The target was a response regulatory domain-containing protein from Acidobacteriota.

Target sequence: MESLNVVLYHNDAGIAHALAANLSQQFPSVTLIHSSEEIRPAITKQNADVLVLDIETSRSGEVERLHQEFPALSIVCTHRLADEELWAEALNQGVSDVCMPWHADDAVRMVLRERARRAIA

Starting binder sequence: SLSEAEIERVREEDYAELLRLAAKFYADLRRRFAAGEITRAEAERRIRAFRRLIRLKYGFFLSPEEIARVADEFDADFQKFIQ

The predicted pose of the binder on its target:
């Protein structure tokens, strides 16, 4: 089975560790980073296929810049609130998918769904 | 590459998620409207935003018609509720 290299950042440490644990059960290469400054170095060092971010990071215009710098990178986001306007704006800015961080399978499904999208495109 | 069966499974999962998301959105909308927390105009604004969201989120695997049908069913029930 093909593996994806996943880089994960979330500003809440508890959420970050839970997401990393769930993702690591399905993906052999999950790198949890601890600050937003580590995002670009980690993408390069790990040859990231997917970046999982909290939506607050994506609200700074960071997604648009990351898409320009790393055209092959898929970006998916988590958000603690189901806010239709914020989720739509993230997707409009180039985020591939958004889910809530509490449901253990949702983040895994986001990454697998992104793999399916890439295989078709 | 993915088989036709795997693609259909992803489509089915997206449709199920769309139903859950729509149910949650409209349940919250009804609750807030009944509580006087939002006006009819605000509810309509949020519905437009929600329709934009589900087109962006599910439009790769689901057809525009499938997405609209789900939204239209929930919206019809909501419109009766606020009459």
């Amino acid at each position: 089975m093909e593996s994806l290299n996943v880089v994960l950042y979330h500003n809440d440490a508890g959420i970050a560790h839970a997401l990393a644990a769930n993702l690591s059960q399905q993906f052999p290469s999950v790198t949890l980073i601890h600050s937003s400054e580590e995002i670009r170095p980690a993408i390069t060092k790990q040859n990231a296929d997917v970046l999982v971010l909290d939506i607050e990071t994506s609200r700074s215009g960071e997604v648009e810049r990351l898409h320009q710098e790393f055209p092959a990178l898929s970006i998916v986001c988590t958000h603690r609130l189901a806010d239709e306007e914020l989720w739509a704006e993230a997707l409009n800015q180039g985020v591939s998918d958004v889910c809530m961080p509490w449901h253990a399978d949702d983040a895994v499904r986001m990454v697998l769904r992104e793999r399916a999208r890439r295989a078709i495109a | 590459s993915l088989s036709e069966a795997e693609i259909e499974r992803v489509r089915e999962e997206d449709y199920a998620e769309l139903l859950r998301l729509a149910a949650k959105f409209y349940a919250d909308l009804r609750r807030r409207f009944a509580a006087g927390e939002i006006t009819r105009a605000e509810a309509e604004r949020r519905i437009r935003a929600f329709r934009r969201l589900i087109r962006l989120k599910y439009g790769f695997f689901l057809s525009p018609e499938e997405i609209a049908r789900v939204a239209d069913e929930f919206d019809a029930d909501f419109q009766k509720f606020i009459q």

All structures and binding effects described here were predicted from computer-generated models of the interface, and none was measured.

The first mutant combined Y58D and F61E, and it ranked far worse than the starting design, which remained the template. Both positions lay in the binder's second helix. Phe61 had packed against the target's Arg113, Ala116, Arg117 and Ile120, while Tyr58 only grazed Arg113. The mutant could not be placed reliably on the target. Acids might seem suited to an arginine-rich patch, but arginine also offers a long hydrocarbon stem, and losing the ring that covered these stems and their nonpolar neighbors was a plausible cause. The pair did not separate the two effects.

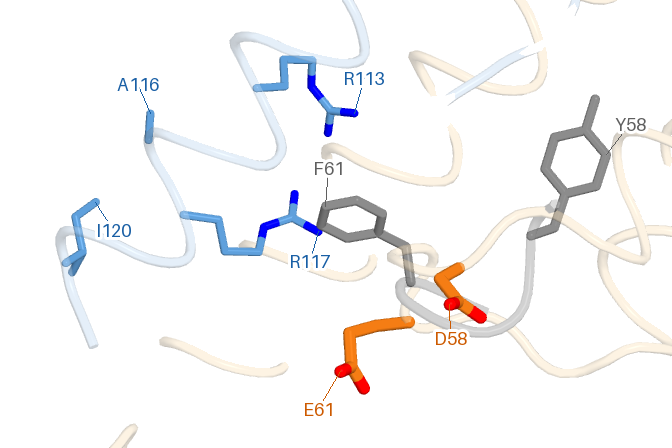
Close-up of F61E and Y58D with the target's Arg113, Ala116, Arg117 and Ile120, showing old side chains in gray, new ones in orange and target residues in blue. Each close-up shows one of several predicted models, with close polar atoms joined by dashes; only those that persist from model to model count as bonds in the text.

E13K together with R46E was strongly disfavored by the calculation. In the template, Glu13 of the binder's first helix formed a salt bridge with the target's Arg109, and Arg46 of the second helix lay against the target's Glu84 and paired with its charge. No dependable binding mode emerged for the mutant. Each reversal would set like charges face to face, so either could have caused the loss, and neither was kept.

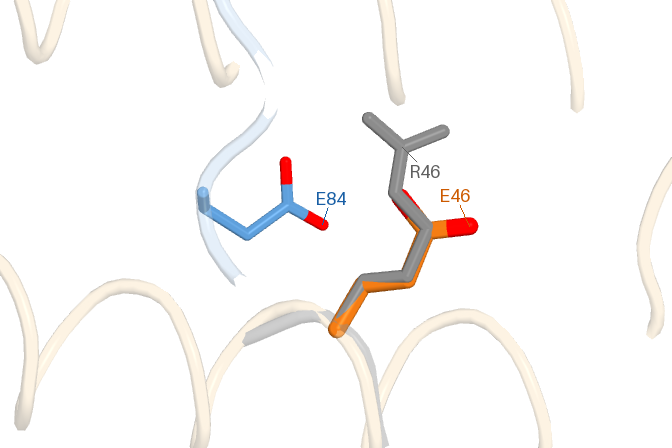
Close-up of R46E near the target's Glu84, with the mutant laid onto the template's pose.

With V10I, in the first helix, the modelled interaction got stronger, and this mutant became the template. Binder Val10 had rested on the target's Ala116, whereas isoleucine, one carbon larger, brushed Arg109, Arg113 and Ala116 only lightly. Nearby, binder Leu2 moved from the target's Ala119 to Ile120. A small adjustment in how this end of the binder sat may have helped, but the contacts did not clearly account for the gain.

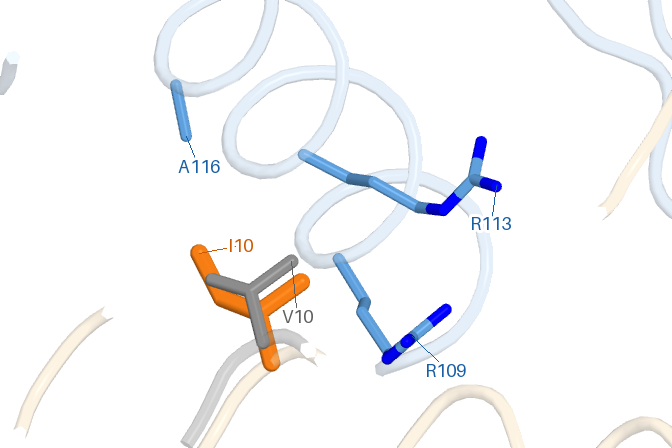
Close-up of V10I with the target's Arg109, Arg113 and Ala116.

Pairing K24R with F60R brought a large predicted loss, and the template stayed as it was. Binder Lys24, in the first helix, had made only marginal contact with the target's Met100. Phe60, in the second, had packed on the target's Arg117 and Ile120. The mutant's placement was too uncertain to give new contacts. F60R was the likelier cause, since it replaced a nonpolar ring with a positive charge beside a target arginine, although K24R was not tested separately.

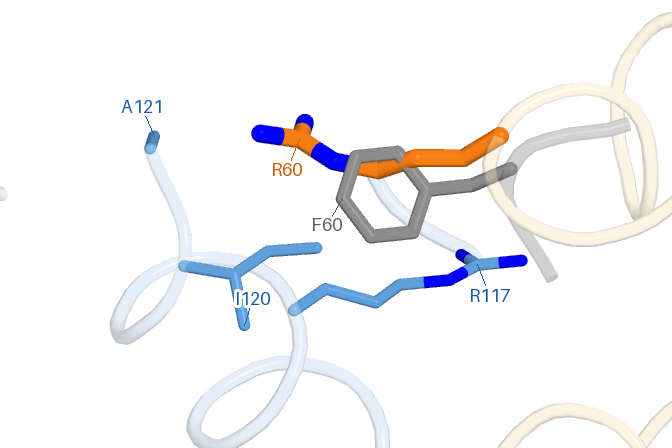
Close-up of F60R with the target's Arg117, Ile120 and Ala121.

The mutant carrying L2F and F61W outperformed the template in silico, and both substitutions were carried forward. In the binder's N-terminal loop, Leu2 had touched the target's Ala116 and Ile120, while Phe2 lay across Arg115, Ala116 and Ala119. Trp61 kept the same target partners as Phe61, namely Arg113, Ala116, Arg117 and Ile120, and its broader ring probably covered them more fully. Binder Lys57 also came close to the like charge of the target's Arg113, without preventing the gain. This mutant alone could not show which substitution mattered more.

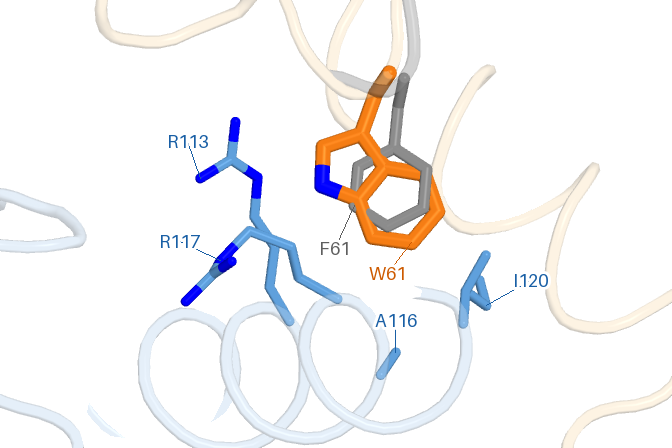
Close-up of F61W with the target's Arg113, Ala116, Arg117 and Ile120.

D14E ranked much worse and was not retained. From the first helix, binder Asp14 had formed salt bridges with both Arg109 and Arg113 of the target, but Glu14 kept only Arg113. Binder Glu13 also switched from Arg109 to Arg113, Phe2 lost its contact with the target's Arg115, and the backbone of binder Lys57 lost its hydrogen bond to Arg113. The charge was unchanged, so the extra methylene apparently upset the arrangement of the acids and left Arg109 poorly served.

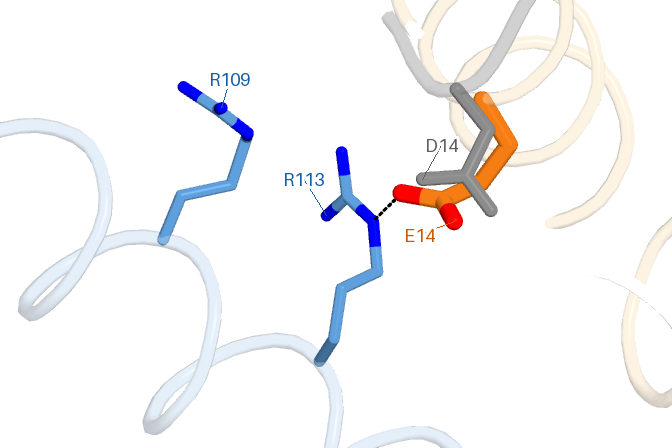
Close-up of D14E with the target's Arg109 and Arg113.

I7V made no appreciable difference to the ranking, and the template kept isoleucine. Binder Ile7, in the first helix, had packed against the target's Ile120, which the shorter valine scarcely reached. That contact therefore seemed to contribute little, perhaps because binder Phe60 and Trp61 also covered Ile120.

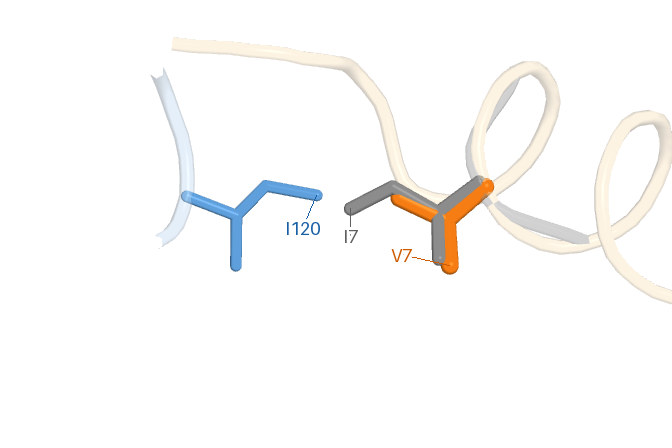
Close-up of I7V with the target's Ile120.

Combining D14Q with W61F left the modelled interaction about as strong as before, and the template was unchanged. Binder Gln14 still lay against the target's Arg113 but could form no salt bridges, and Phe61 packed only on the target's Ala116 and Arg117. Binder Glu17 gained a salt bridge to Arg113 and Ile10 settled against it, while binder Arg20 approached the like charge of Arg109. Binder Lys57 lost both its backbone hydrogen bond to Arg113 and its unfavorable closeness to that charge. Neighboring residues thus appeared able to compensate for a neutral position 14. Unlike in D14E, binder Glu13 stayed paired with Arg109, which may explain why this mutant fared better.

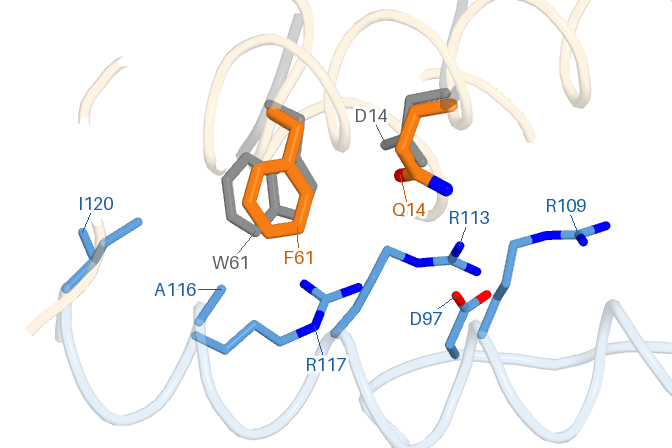
Close-up of W61F and D14Q with the target's Asp97, Arg109, Arg113, Ala116, Arg117 and Ile120.

K57R underperformed the template by a wide margin in silico and was dropped. Binder Lys57, in the second helix, had packed on the target's Leu91, formed a salt bridge with Asp97 and donated a hydrogen bond to the backbone of Val98. Arginine preserved those polar links but packed on the target's Trp87 instead of Leu91, and binder Leu21 also met Trp87. The new side chain lay near the positive charge of the target's Arg109 as well as that of Arg113. Added repulsion and the lost Leu91 contact offered a reasonable explanation, suggesting that this site suited lysine's compact tip.

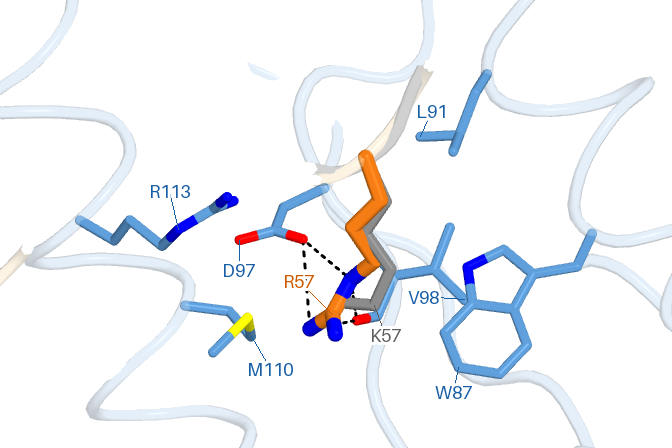
Close-up of K57R with the target's Trp87, Leu91, Asp97, Val98, Met110 and Arg113.

For D14A with R46Y, the modelled interaction got much weaker, and neither substitution was adopted. Binder Ala14 gave up the aspartate's salt bridges and hardly touched the target's Arg113, while Tyr46 found no stable partner in place of the target's Glu84. The binder shifted, its Phe50 and Leu53 came away from Glu84, and its Glu13 lost the bridge to the target's Arg109. Binder Glu17 and Ile10 engaged Arg113 and binder Arg20 neared Arg109, as in the Gln14 mutant. Since that mutant had managed without a charge at position 14, suspicion fell on R46Y, though alanine's small size could also have contributed.

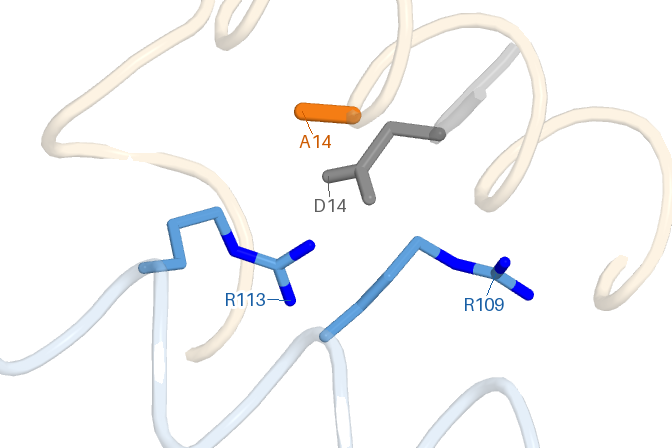
Close-up of D14A with the target's Arg109 and Arg113.

The calculation heavily disfavored the combination of I10Y and F60I, so the template stood. Binder Ile10 had sat just within reach of the target's Arg109, Arg113 and Ala116, and Phe60 had covered the target's Arg117 and Ile120. The mutant had no convincing docked arrangement. Tyrosine may have been too bulky at position 10, or the branched isoleucine may have been a poor replacement for a flat ring at position 60.

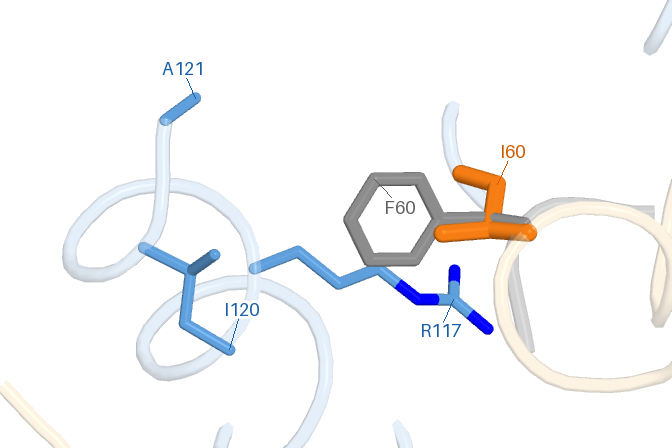
Close-up of F60I with the target's Arg117, Ile120 and Ala121.

I7V returned alongside R46M, and the result was a steep predicted loss that left the template in place. The model gave no trustworthy placement for this mutant. Shortening binder Ile7 beside the target's Ile120 had been harmless on its own, which pointed to R46M. Methionine could imitate the stem with which Arg46 lay on the target's Glu84, but not its salt bridge, so the charge was probably important.

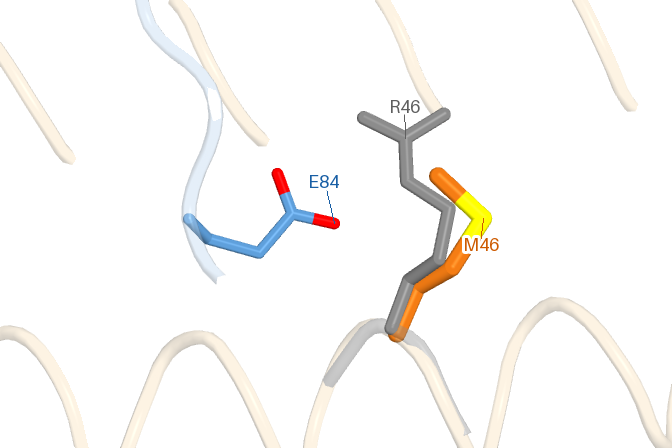
Close-up of R46M near the target's Glu84, with the mutant laid onto the template's pose.

A49K, in the second helix, ranked far below the template and was set aside. Binder Ala49 had packed against the target's Glu85, and with lysine there the complex could not be modelled with confidence. Although the charges were complementary, a spot that fitted a methyl group may have lacked room for a long side chain. Binder Arg45 also already supplied a positive partner for Glu85.

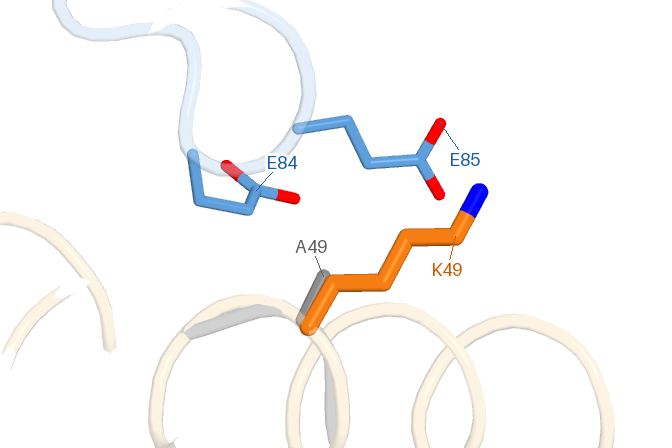
Close-up of A49K near the target's Glu84 and Glu85, with the mutant laid onto the template's pose.

The reversion F2L was essentially neutral in the calculation, and Phe2 stayed in the template. Binder Leu2 packed on the target's Ala116 and Ile120, where phenylalanine had spanned Arg115, Ala116 and Ala119, so either nonpolar residue seemed adequate in this loop. The result suggested that F61W had supplied most of the earlier joint gain. Some doubt remained, because returning to Phe61 had cost nothing evident when accompanied by D14Q.

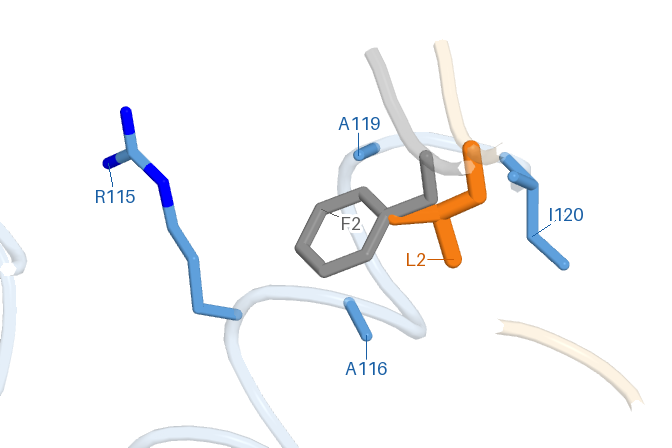
Close-up of F2L with the target's Arg115, Ala116, Ala119 and Ile120.

R46G made the modelled interaction far weaker and was not carried forward. Glycine removed the binder side chain that had both packed on the target's Glu84 and paired with its charge, and no reliable complex was obtained. Glycine can also destabilize a helix. However, mutants with glutamate, tyrosine or methionine here had all fared badly too, so the missing salt bridge was the simplest shared explanation.

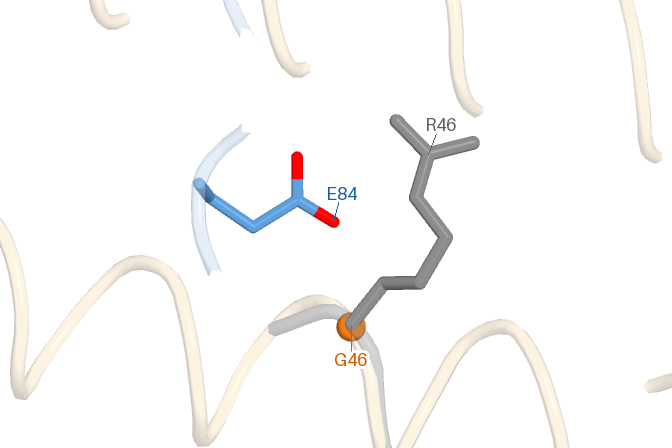
Close-up of R46G near the target's Glu84, with the mutant laid onto the template's pose.

L56Y produced a large predicted loss, and leucine was retained. From the second helix, binder Leu56 had fitted against the target's Ala88 and Leu91, whereas the mutant's position on the target was left unresolved. The longer, rigid tyrosine with its polar hydroxyl may have been unable to settle on this small nonpolar patch.

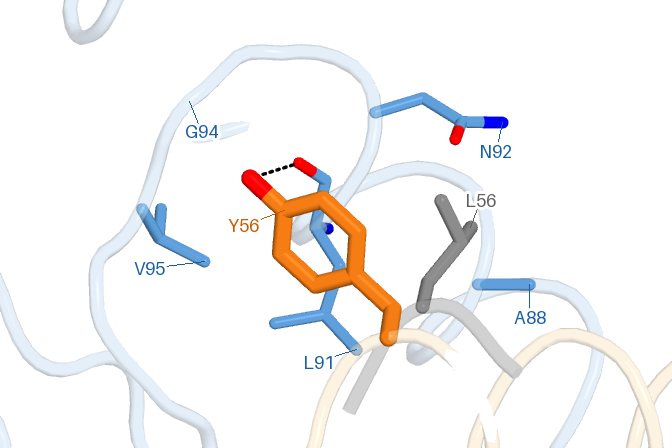
Close-up of L56Y with the target's Ala88, Leu91, Asn92, Gly94 and Val95.

W61I fell well short of the template in silico and was rejected. Binder Trp61 had spread over the target's Arg113, Ala116, Arg117 and Ile120, and the isoleucine mutant yielded no credible binding mode. Phenylalanine and tryptophan had both been accommodated here, so nonpolar character alone seemed insufficient. A flat aromatic face was probably needed against the arginines.

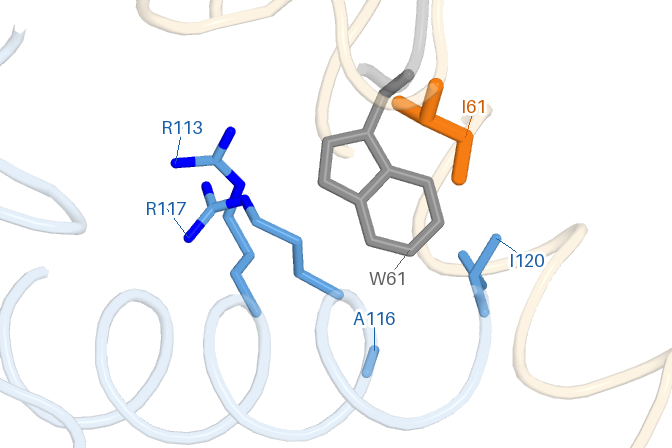
Close-up of W61I with the target's Arg113, Ala116, Arg117 and Ile120.

The best design overall carried L2F, V10I and F61W. It ranked far better than the starting binder, and its interface was predicted with confidence.

Final binder sequence: SFSEAEIERIREEDYAELLRLAAKFYADLRRRFAAGEITRAEAERRIRAFRRLIRLKYGFWLSPEEIARVADEFDADFQKFIQ

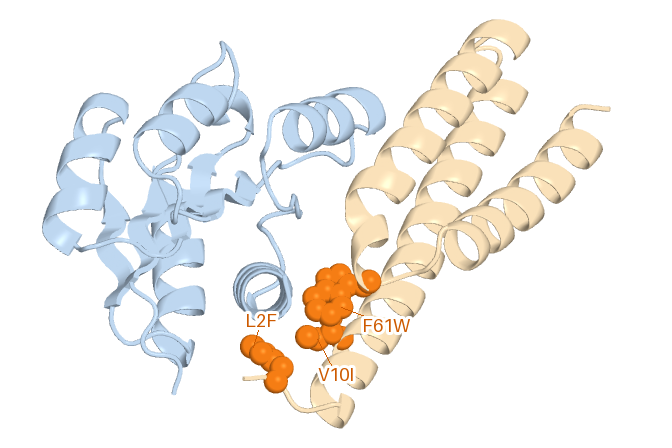
The whole final complex, with the target in pale blue, the binder in pale orange and the side chains that differ from the start as orange spheres.

Overall, the predictions favored aromatic cover for the target's Arg113, Ala116, Arg117 and Ile120, preferably with tryptophan at binder position 61. Phe60 sat alongside it, though its replacements were only tested in pairs. At the target's Glu84 and Glu85, they favored Arg46 and a small residue at binder position 49, with the untested Arg45, Phe25 and Phe50 completing that patch. Between these regions, binder Leu53 and Leu56 covered the target's Trp87, Ala88 and Leu91, and Lys57 reached Asp97 and the backbone of Val98.

The target's Arg109 and Arg113 were well matched by binder Glu13, Asp14 and Glu17, although glutamine at position 14 was tolerated together with Phe61. Isoleucine was preferred to valine at binder position 10, while positions 2 and 7 accepted the modest nonpolar swaps tried. The calculation argued against removing Arg46, losing the ring at position 61, or putting lysine at 49 or tyrosine at 56. It also disfavored the seemingly conservative D14E and K57R, so side-chain length and shape appeared to matter here as well as charge.